# Fitting a minibinder to the epsilon chain of ATP synthase

A phenylalanine, flanked by glycine and alanine, stands on one strand of our target, the epsilon chain of bacterial ATP synthase. Around it lie hydrophobic side chains, a glutamine, and loops carrying glutamates.

The target sequence: MAQSQQLTLSVVTPESSIVTDVAVESIILPGEEGQLTILPGHINFITPLRPGTFAYKVGGEFQIAFLSGGFAQVFNGNVSVLAETLDMAQDLDLAATELSVAEYKRELEALKVGTAEYSALVEKRDFALAKIRTAQKKIH

The starting binder, a helical protein of 82 residues: SLGRLLTYEEILAAVAERRRTAGVDNLPDEVIAALRSFARAMVERREEIEAAGGDDEEALENLERIQRIFLRHVDRLIELNQ

Backbone model:
């Protein structure tokens, strides 16, 4: 029996279901080793997700969001995403996030490389940079 | 390391213990269902590797890593609901 080419998406956070069983044309996930694109007919798999851009295409248009971390699975064309937090790109405060990055950069200049404080601040900076990239991302 | 992969029941028990210890019993049903679905997927992946001969050490080691990361994310989800 031929496999369906339908691709569906469900996204869940600890607080709510964001979308449930929505038919989509494609999905973009922030995988561990970079961007993953899921199309109809994709093989089954599971993967952790890193902070980064999550997107899906409906009606020829992409919906774009920042995903702070989570997991994805693909099972027979059904994609399930469990996200820690998810923020739509248009809701991200780009100006405030850019100010935070500038402040983190200044603070890092005063800290010693190799300390826990330095490493924690680098993680904050990189997380904020990922938000900025998501807010500025264009997908055709 | 090999041999540290949990069974489905052990994964569910580990999730339940984390919720109980943190006093978090109010996770939405859809979150619980998603956690169960991911636990099942990890076990099914293990069964696929074993059915193919069970000698793909890299695949087993990667799955063990995924299992550890999954449990860390469960800790984070619980923390967000405290």
């Amino acid at each position: 029996m031929a496999q369906s080419q339908q691709l569906t998406l469900s996204v869940v956070t600890p607080e709510s279901s964001i979308v449930t069983d929505v038919a989509v044309e494609s999905i973009i996930l922030p995988g561990e080793e970079g961007q993953l694109t899921i199309l109809p007919g994709h093989i089954n798999f599971i993967t952790p997700l890193r902070p980064g851009t999550f997107a899906y295409k409906v009606g020829g248009e992409f919906q774009i969001a920042f995903l702070s971390g989570g997991f994805a699975q693909v099972f027979n064309g059904n994609v399930s995403v469990l996200a820690e937090t998810l923020d739509m790109a248009q809701d991200l405060d780009l100006a405030a996030t850019e100010l935070s990055v500038a402040e983190y950069k200044r603070e890092l200049e005063a800290l010693k490389v190799g300390t826990a404080e330095y490493s924690a601040l680098v993680e904050k900076r990189d997380f904020a940079l990922a938000k900025i990239r998501t807010a500025q991302k264009k997908i055709h | 390391s090999l041999g540290r992969l949990l069974t489905y029941e052990e994964i569910l028990a580990a999730v339940a213990e984390r919720r109980r210890t943190a006093g978090v019993d109010n996770l939405p049903d859809e979150v619980i269902a998603a956690l169960r679905s991911f636990a099942r997927a990890m076990v099914e992946r293990r069964e696929e590797i074993e059915a193919a001969g069970g000698d793909d050490e890299e695949a087993l080691e990667n799955l063990e890593r995924i299992q550890r990361i999954f449990l860390r994310h469960v800790d984070r989800l619980i923390e967000l609901n405290q």

Every structure and outcome here was computed, with predicted complexes judged at their interface, and nothing was measured. Each variant was built on the best design so far, which we will call the working design. Substitutions always refer to the binder.

## L63Y/F70Q/L77F/L80I

We began with four hydrophobic residues on the binder's third helix, whose partners were unknown because the starting design could not be placed reliably. The variant scored below the start. Its placement was also uncertain, so contacts offered no explanation.

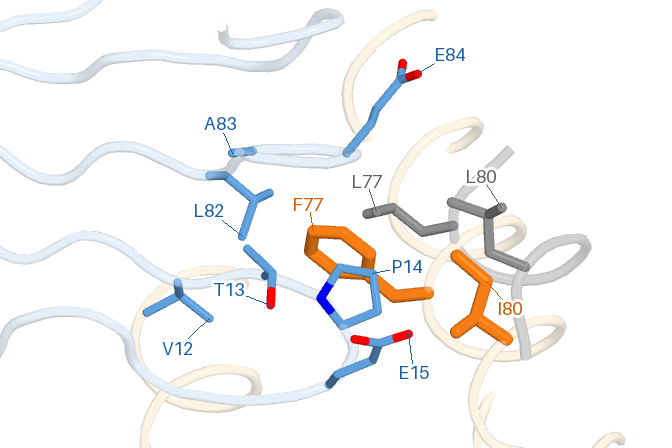
L77F and L80I with target Pro14, Leu82 and Glu84, showing old side chains in gray, new ones in orange and target residues in blue. The close-ups each come from a single predicted structure, whose polar contacts are dashed; only those that persist from model to model count as bonds in the text.

## R65K/L80R

On the same unplaced helix, Arg65 became lysine and Leu80 became arginine. Predicted binding was reduced. Again there was no dependable pose to interpret.

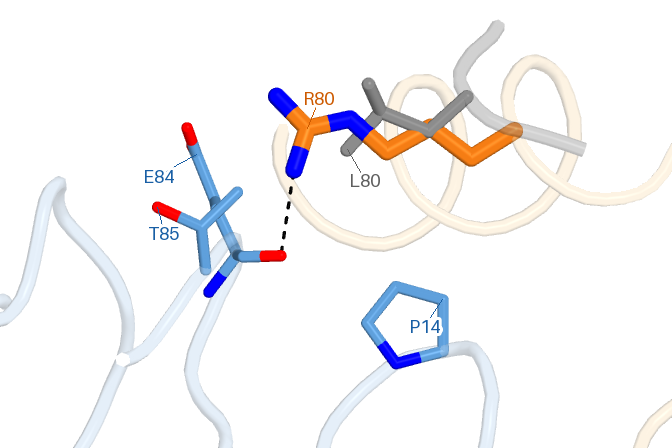
L80R with target Pro14, Glu84 and Thr85.

## I69A

Next, Ile69 on the third helix, still without known partners, was trimmed to alanine. This variant was predicted to bind much more tightly and became the working design. A credible pose emerged, with Ala69 against the target's Pro48. The smaller side chain probably let the helix settle onto the target.

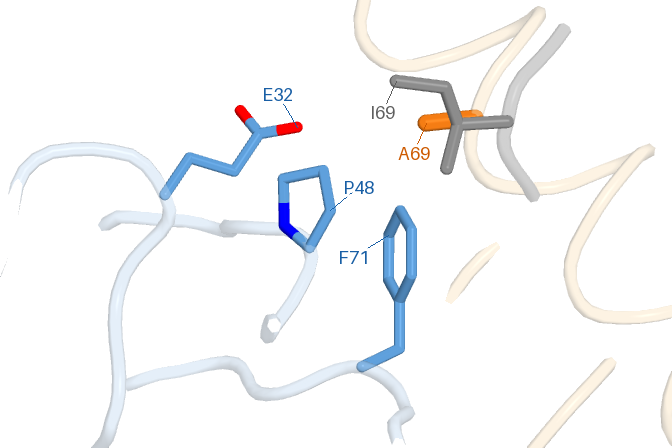
I69A with target Glu32, Pro48 and Phe71.

## A34L/A41T

On the second helix, Ala34 only grazed the target's Leu82, and Ala41 hardly reached its Ile46 and Gln73. Replacing them with leucine and threonine improved predicted binding, and both substitutions were kept.

Leu34 now rested on target Val12, Ser80 and Leu82, while Thr41 met Ile46 and hydrogen-bonded to Gln73. Each plausibly filled spare room, with threonine's methyl and hydroxyl suiting a partly polar spot, but their contributions could not be separated.

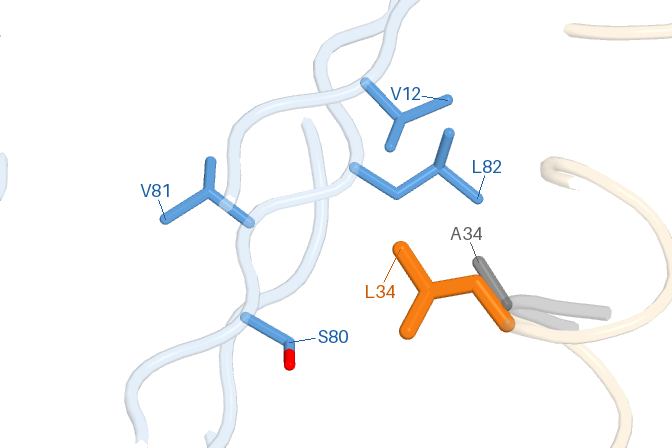
A34L with target Val12, Ser80 and Leu82.

## P28I/T41F

The binder's loop residue Pro28 lay against the target's Pro14, and Thr41 held Ile46 and Gln73. With isoleucine and phenylalanine in their places, the variant came out far behind in the prediction.

Ile28 contacted target Glu15 and Ser16 instead, and binder Val31 picked up Pro14. Phe41 spread across target Asn44, Phe45, Ile46, Gln73 and Phe75, but lost the hydrogen bond. Broader contact may not have repaid that loss, or the loop may have needed proline's rigidity.

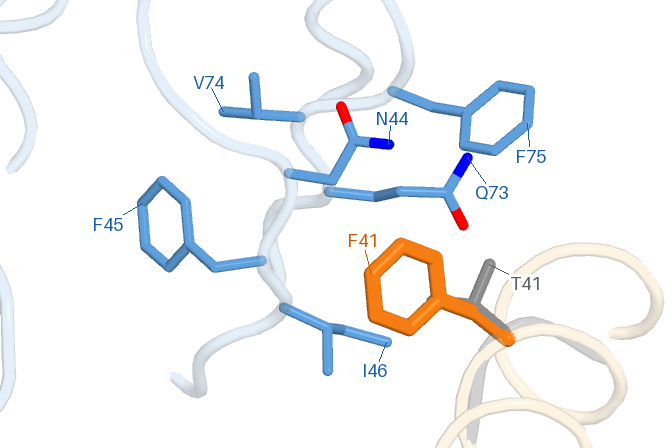
T41F with target Asn44, Phe45, Ile46, Gln73 and Phe75.

## R65Y

Arg65 on the third helix formed a salt bridge with the target's Glu32. Changing it to tyrosine left predicted binding essentially unchanged, and the working design kept arginine.

Tyr65 lay against Glu32 and hydrogen-bonded to it, while binder Ala69 gained contact with target Phe71. These interactions seemed a fair trade for the charge pair.

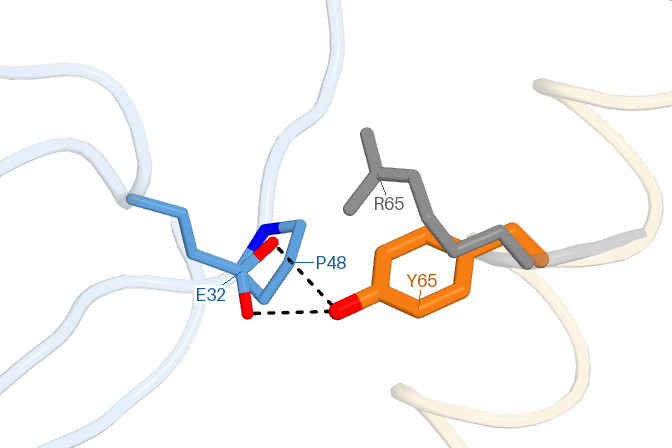
R65Y with target Glu32 and Pro48.

## E30D/E44D/A69D/R76S

In the binder, Glu30 hydrogen-bonded to target Ser17, Glu44 had no consistent partner, Ala69 touched Pro48, and Arg76 formed a salt bridge with Glu84. The variant scored far below the working design.

It no longer had a reliable pose. A charge beside the target's proline and removal of the salt bridge were both plausible causes, though neither was isolated.

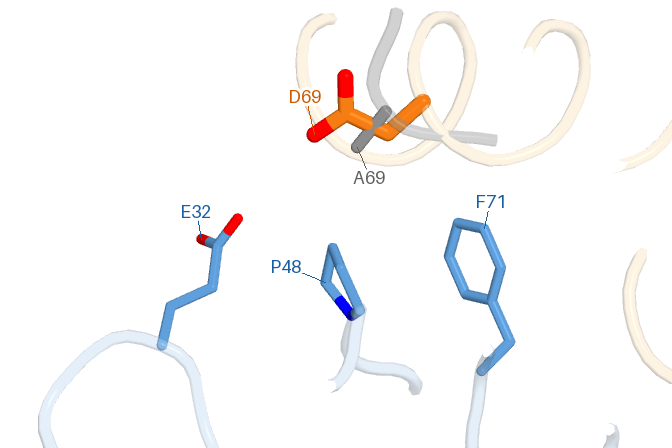
A69D with target Glu32, Pro48 and Phe71.

## L34W/S37N/F38L/T41W

These substitutions reshaped the second helix. Leu34 covered target Val12, Ser80 and Leu82, while Ser37 and Thr41 hydrogen-bonded to Gln73, with Thr41 also touching Ile46. Phe38 spanned target Ile46, Phe71, Ala72, Gln73 and Leu82. Predicted binding fell sharply.

Trp34 left target Val12 and reached across to Phe71, Ala72 and Gln73, also hydrogen-bonding to Ser80. Leu38 retained only Ile46 and Phe71. Asn37 kept the bond to Gln73, but Trp41 did not. Elsewhere, binder Arg72 paired with Glu32 and Ile66 lost Phe71. Redistributing the bulk probably spoiled a close fit.

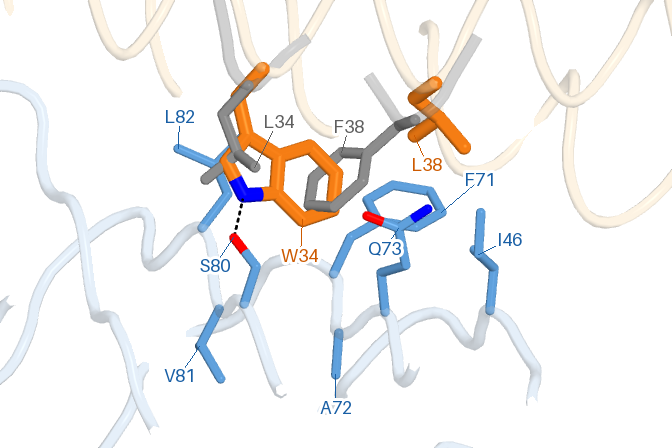
L34W and F38L with target Ile46, Phe71, Gln73, Ser80 and Leu82.

## L35I/S37Q/F38Y/H73Y

Leu35 leaned on the target's Leu82, Ser37 bonded to Gln73, and Phe38 occupied the patch around Phe71. On the third helix, His73 touched target Gly70, Phe71, Leu82 and Glu84, hydrogen-bonding to that glutamate. The variant was predicted to bind much more weakly.

Gln37 kept its bond, and both tyrosines found hydrogen bonds to the target's backbone. However, Tyr73 lost Glu84, Ile35 scarcely reached Leu82, and binder Val31 and Leu77 lost Leu82 altogether. Ala69 also traded Pro48 for Phe71. The new polar contacts apparently could not offset the disturbed packing.

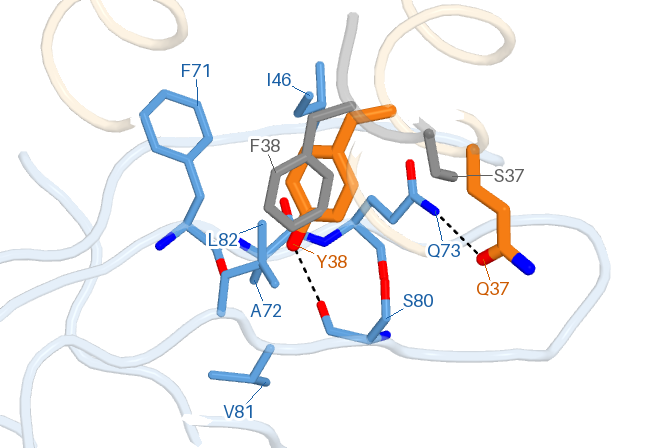
F38Y and S37Q with target Ile46, Phe71, Ala72, Gln73 and Ser80.

## V31H/L34F

Val31 and Leu34 both rested on the target's Leu82, with Leu34 also touching Val12 and Ser80. Putting rings at both positions greatly reduced predicted binding.

His31 added target Pro14, and Phe34 added Ser10 and Val81, but the binder shifted and its His73 lost the hydrogen bond to Glu84. The rings may have been too bulky for the original seating.

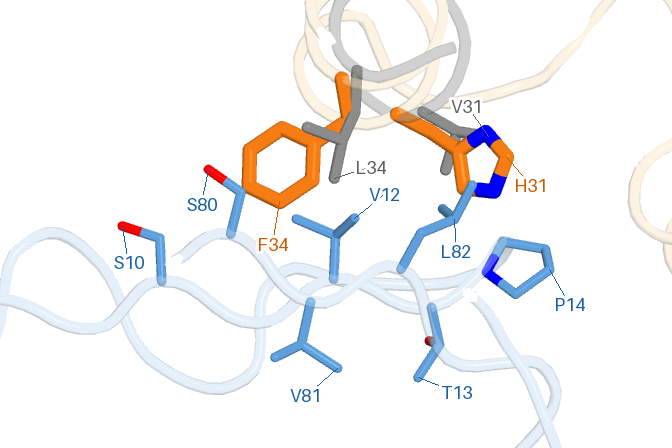
L34F and V31H with target Ser10, Val12, Pro14 and Leu82.

## M42I/R65Y/H73V/N81L

Met42 and Asn81 only brushed the target's Ile46 and Pro14, respectively. Arg65 paired with Glu32, and His73 touched Gly70, Phe71 and Leu82 while bonding to Glu84. This combination came out ahead in the prediction, and all four substitutions entered the working design.

Leu81 now sat against target Pro14, a suitable partner for a hydrophobic side chain. Val73 kept only Gly70, Ile42 remained marginal, and Tyr65 hydrogen-bonded to Glu32. Since R65Y alone had been neutral, the gain probably involved the others, perhaps through better proline coverage or less crowding at position 73.

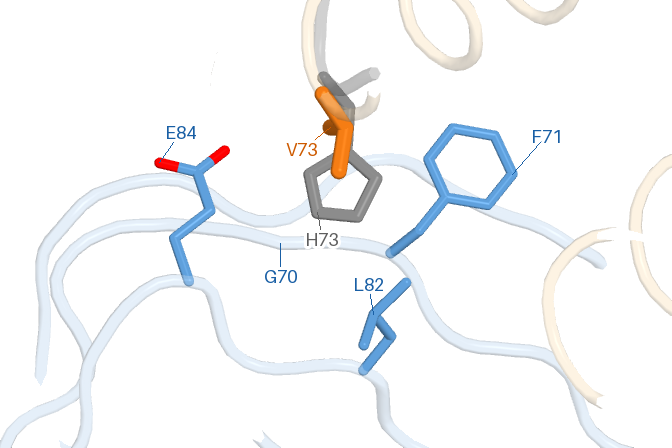
H73V with target Gly70, Phe71, Leu82 and Glu84.

## I42F/Y65N/F70H/V73R

Ile42 was barely in reach of target Ile46, Tyr65 held Glu32, Phe70 lay against Phe71, and Val73 against Gly70. The variant scored well below the working design.

Phe42 reached Ile46 and His70 kept Phe71. Arg73 touched Phe71, bonded to the target's Leu49 backbone and paired with Glu84. Yet Asn65 had no steady partner, and binder Leu80 lost Thr85. Those losses, or the added polarity beside Phe71, may have outweighed the new bonds.

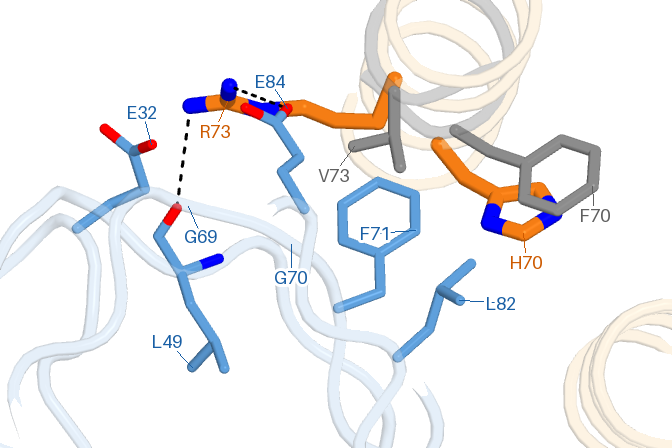
V73R and F70H with target Leu49, Gly70, Phe71 and Glu84.

## P28A/F38W

Pro28 touched the target's Pro14, and Phe38 filled the patch lined by Ile46, Phe71 and Leu82. With alanine and tryptophan there, the variant fell far behind in the prediction.

The binder could no longer be placed with confidence. An oversized ring, a looser loop, or both could have been responsible.

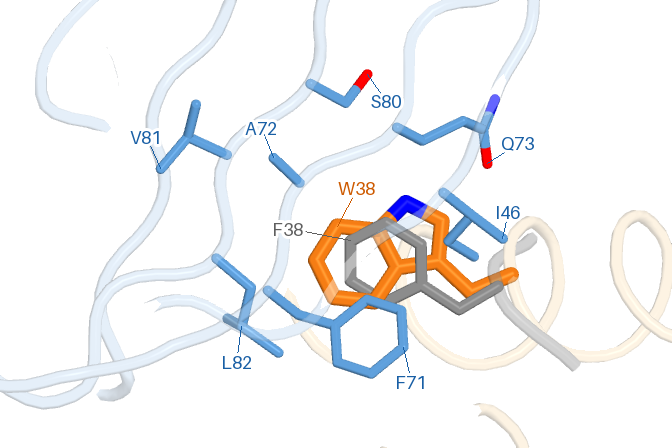
F38W with target Ile46, Phe71, Gln73 and Leu82.

## R76H

At this stage Arg76, on the third helix, lay against the target's Glu84 without its earlier salt bridge. Histidine in its place was predicted to bind far more weakly.

His76 still touched Glu84 and even hydrogen-bonded to it, so the contacts did not explain the drop. Arginine's length and positive charge may have mattered beside this acidic residue.

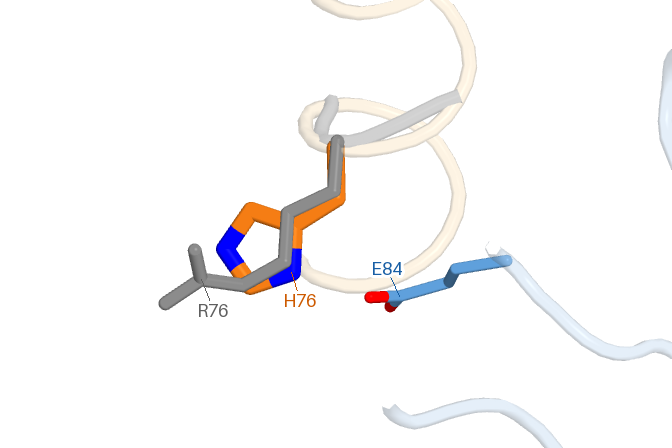
R76H with target Glu84.

## V31N/R76H

Here the same substitution of Arg76, beside target Glu84, was paired with asparagine in place of Val31, which touched target Leu82. Predicted binding was strongly reduced.

No trustworthy pose remained. Because R76H alone had preserved one, the additional disruption pointed to Asn31, whose polar amide likely suited the leucine poorly.

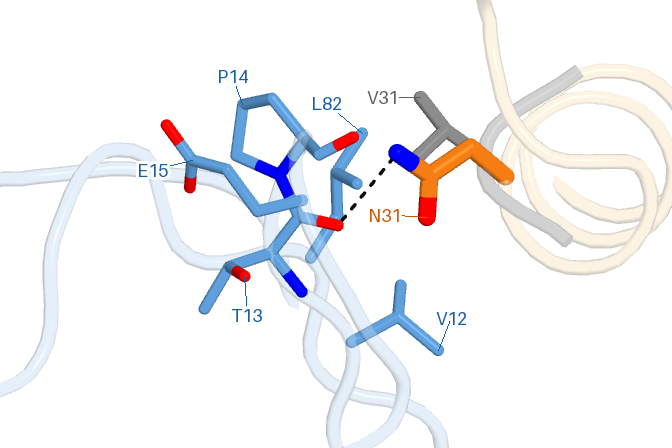
V31N with target Val12, Pro14 and Leu82.

## I42M/Y65R/A69I/V73H

These substitutions restored starting residues where Ile42 skimmed target Ile46, Tyr65 held Glu32, Ala69 met Pro48 and Val73 met Gly70. The variant scored far below the working design.

Arg65 regained its salt bridge, His73 regained its bond to Glu84, and Met42 stayed marginal. Ile69 touched both Pro48 and Phe71, but binder Val31 lost Leu82 and Leu80 lost Thr85. Bulk at 69 may have displaced the helix, consistent with the earlier I69A result, although it was not isolated here.

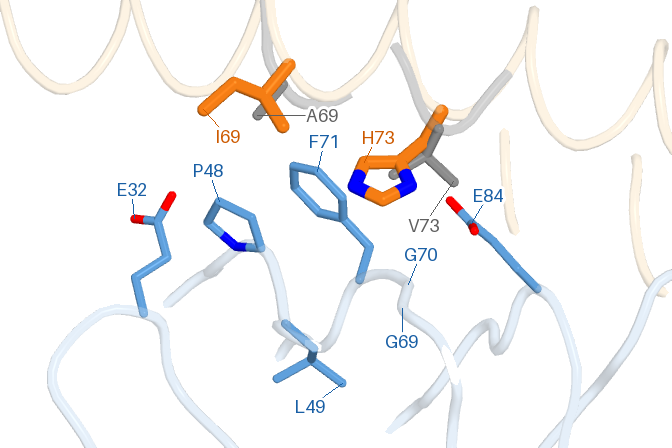
V73H and A69I with target Pro48, Gly70, Phe71 and Glu84.

## The resulting design

The best design carried A34L/A41T/M42I/R65Y/I69A/H73V/N81L. It had a confidently modelled interface and was predicted to bind far more tightly than the start.

Its sequence: SLGRLLTYEEILAAVAERRRTAGVDNLPDEVIALLRSFARTIVERREEIEAAGGDDEEALENLEYIQRAFLRVVDRLIELLQ

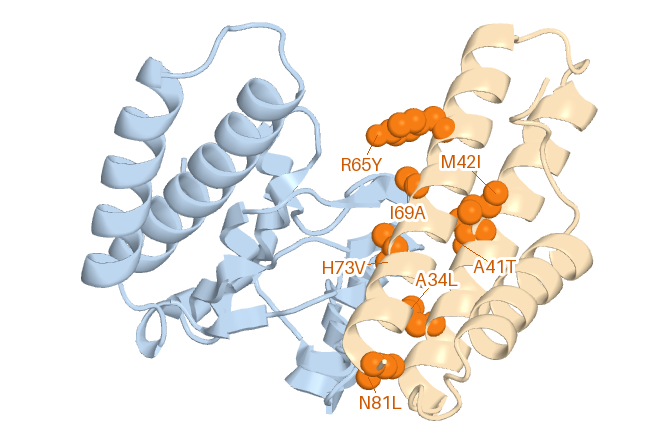
The whole final complex, with the target pale blue, the binder pale orange and side chains that differ from the start as orange spheres.

## What this target wants

The predictions favored a closely fitted hydrophobic face. Binder Phe38 spanned the target's Ile46, Phe71 and Leu82, with Ile66 and Phe70 also covering Phe71. Aliphatic residues at binder positions 31, 34, 35 and 77 surrounded target Leu82, while Pro28 and Leu81 covered Pro14. Alanine at 69, facing Pro48, had the clearest individual support, and a compact valine at 73 faced Gly70.

For the target's polar residues, the predictions favored small hydroxyl side chains at binder positions 37 and 41 for Gln73, and arginine at 76 for Glu84. Either arginine or tyrosine at 65 served Glu32.

They argued against histidine at 76, bulk or charge at 69, and polar residues at 31. Rings at 34 or 41 and replacements of Pro28 or Phe38 also fared poorly, though only ever in combinations. Extra contacts and hydrogen bonds were no guarantee of tighter predicted binding, especially when existing packing was lost.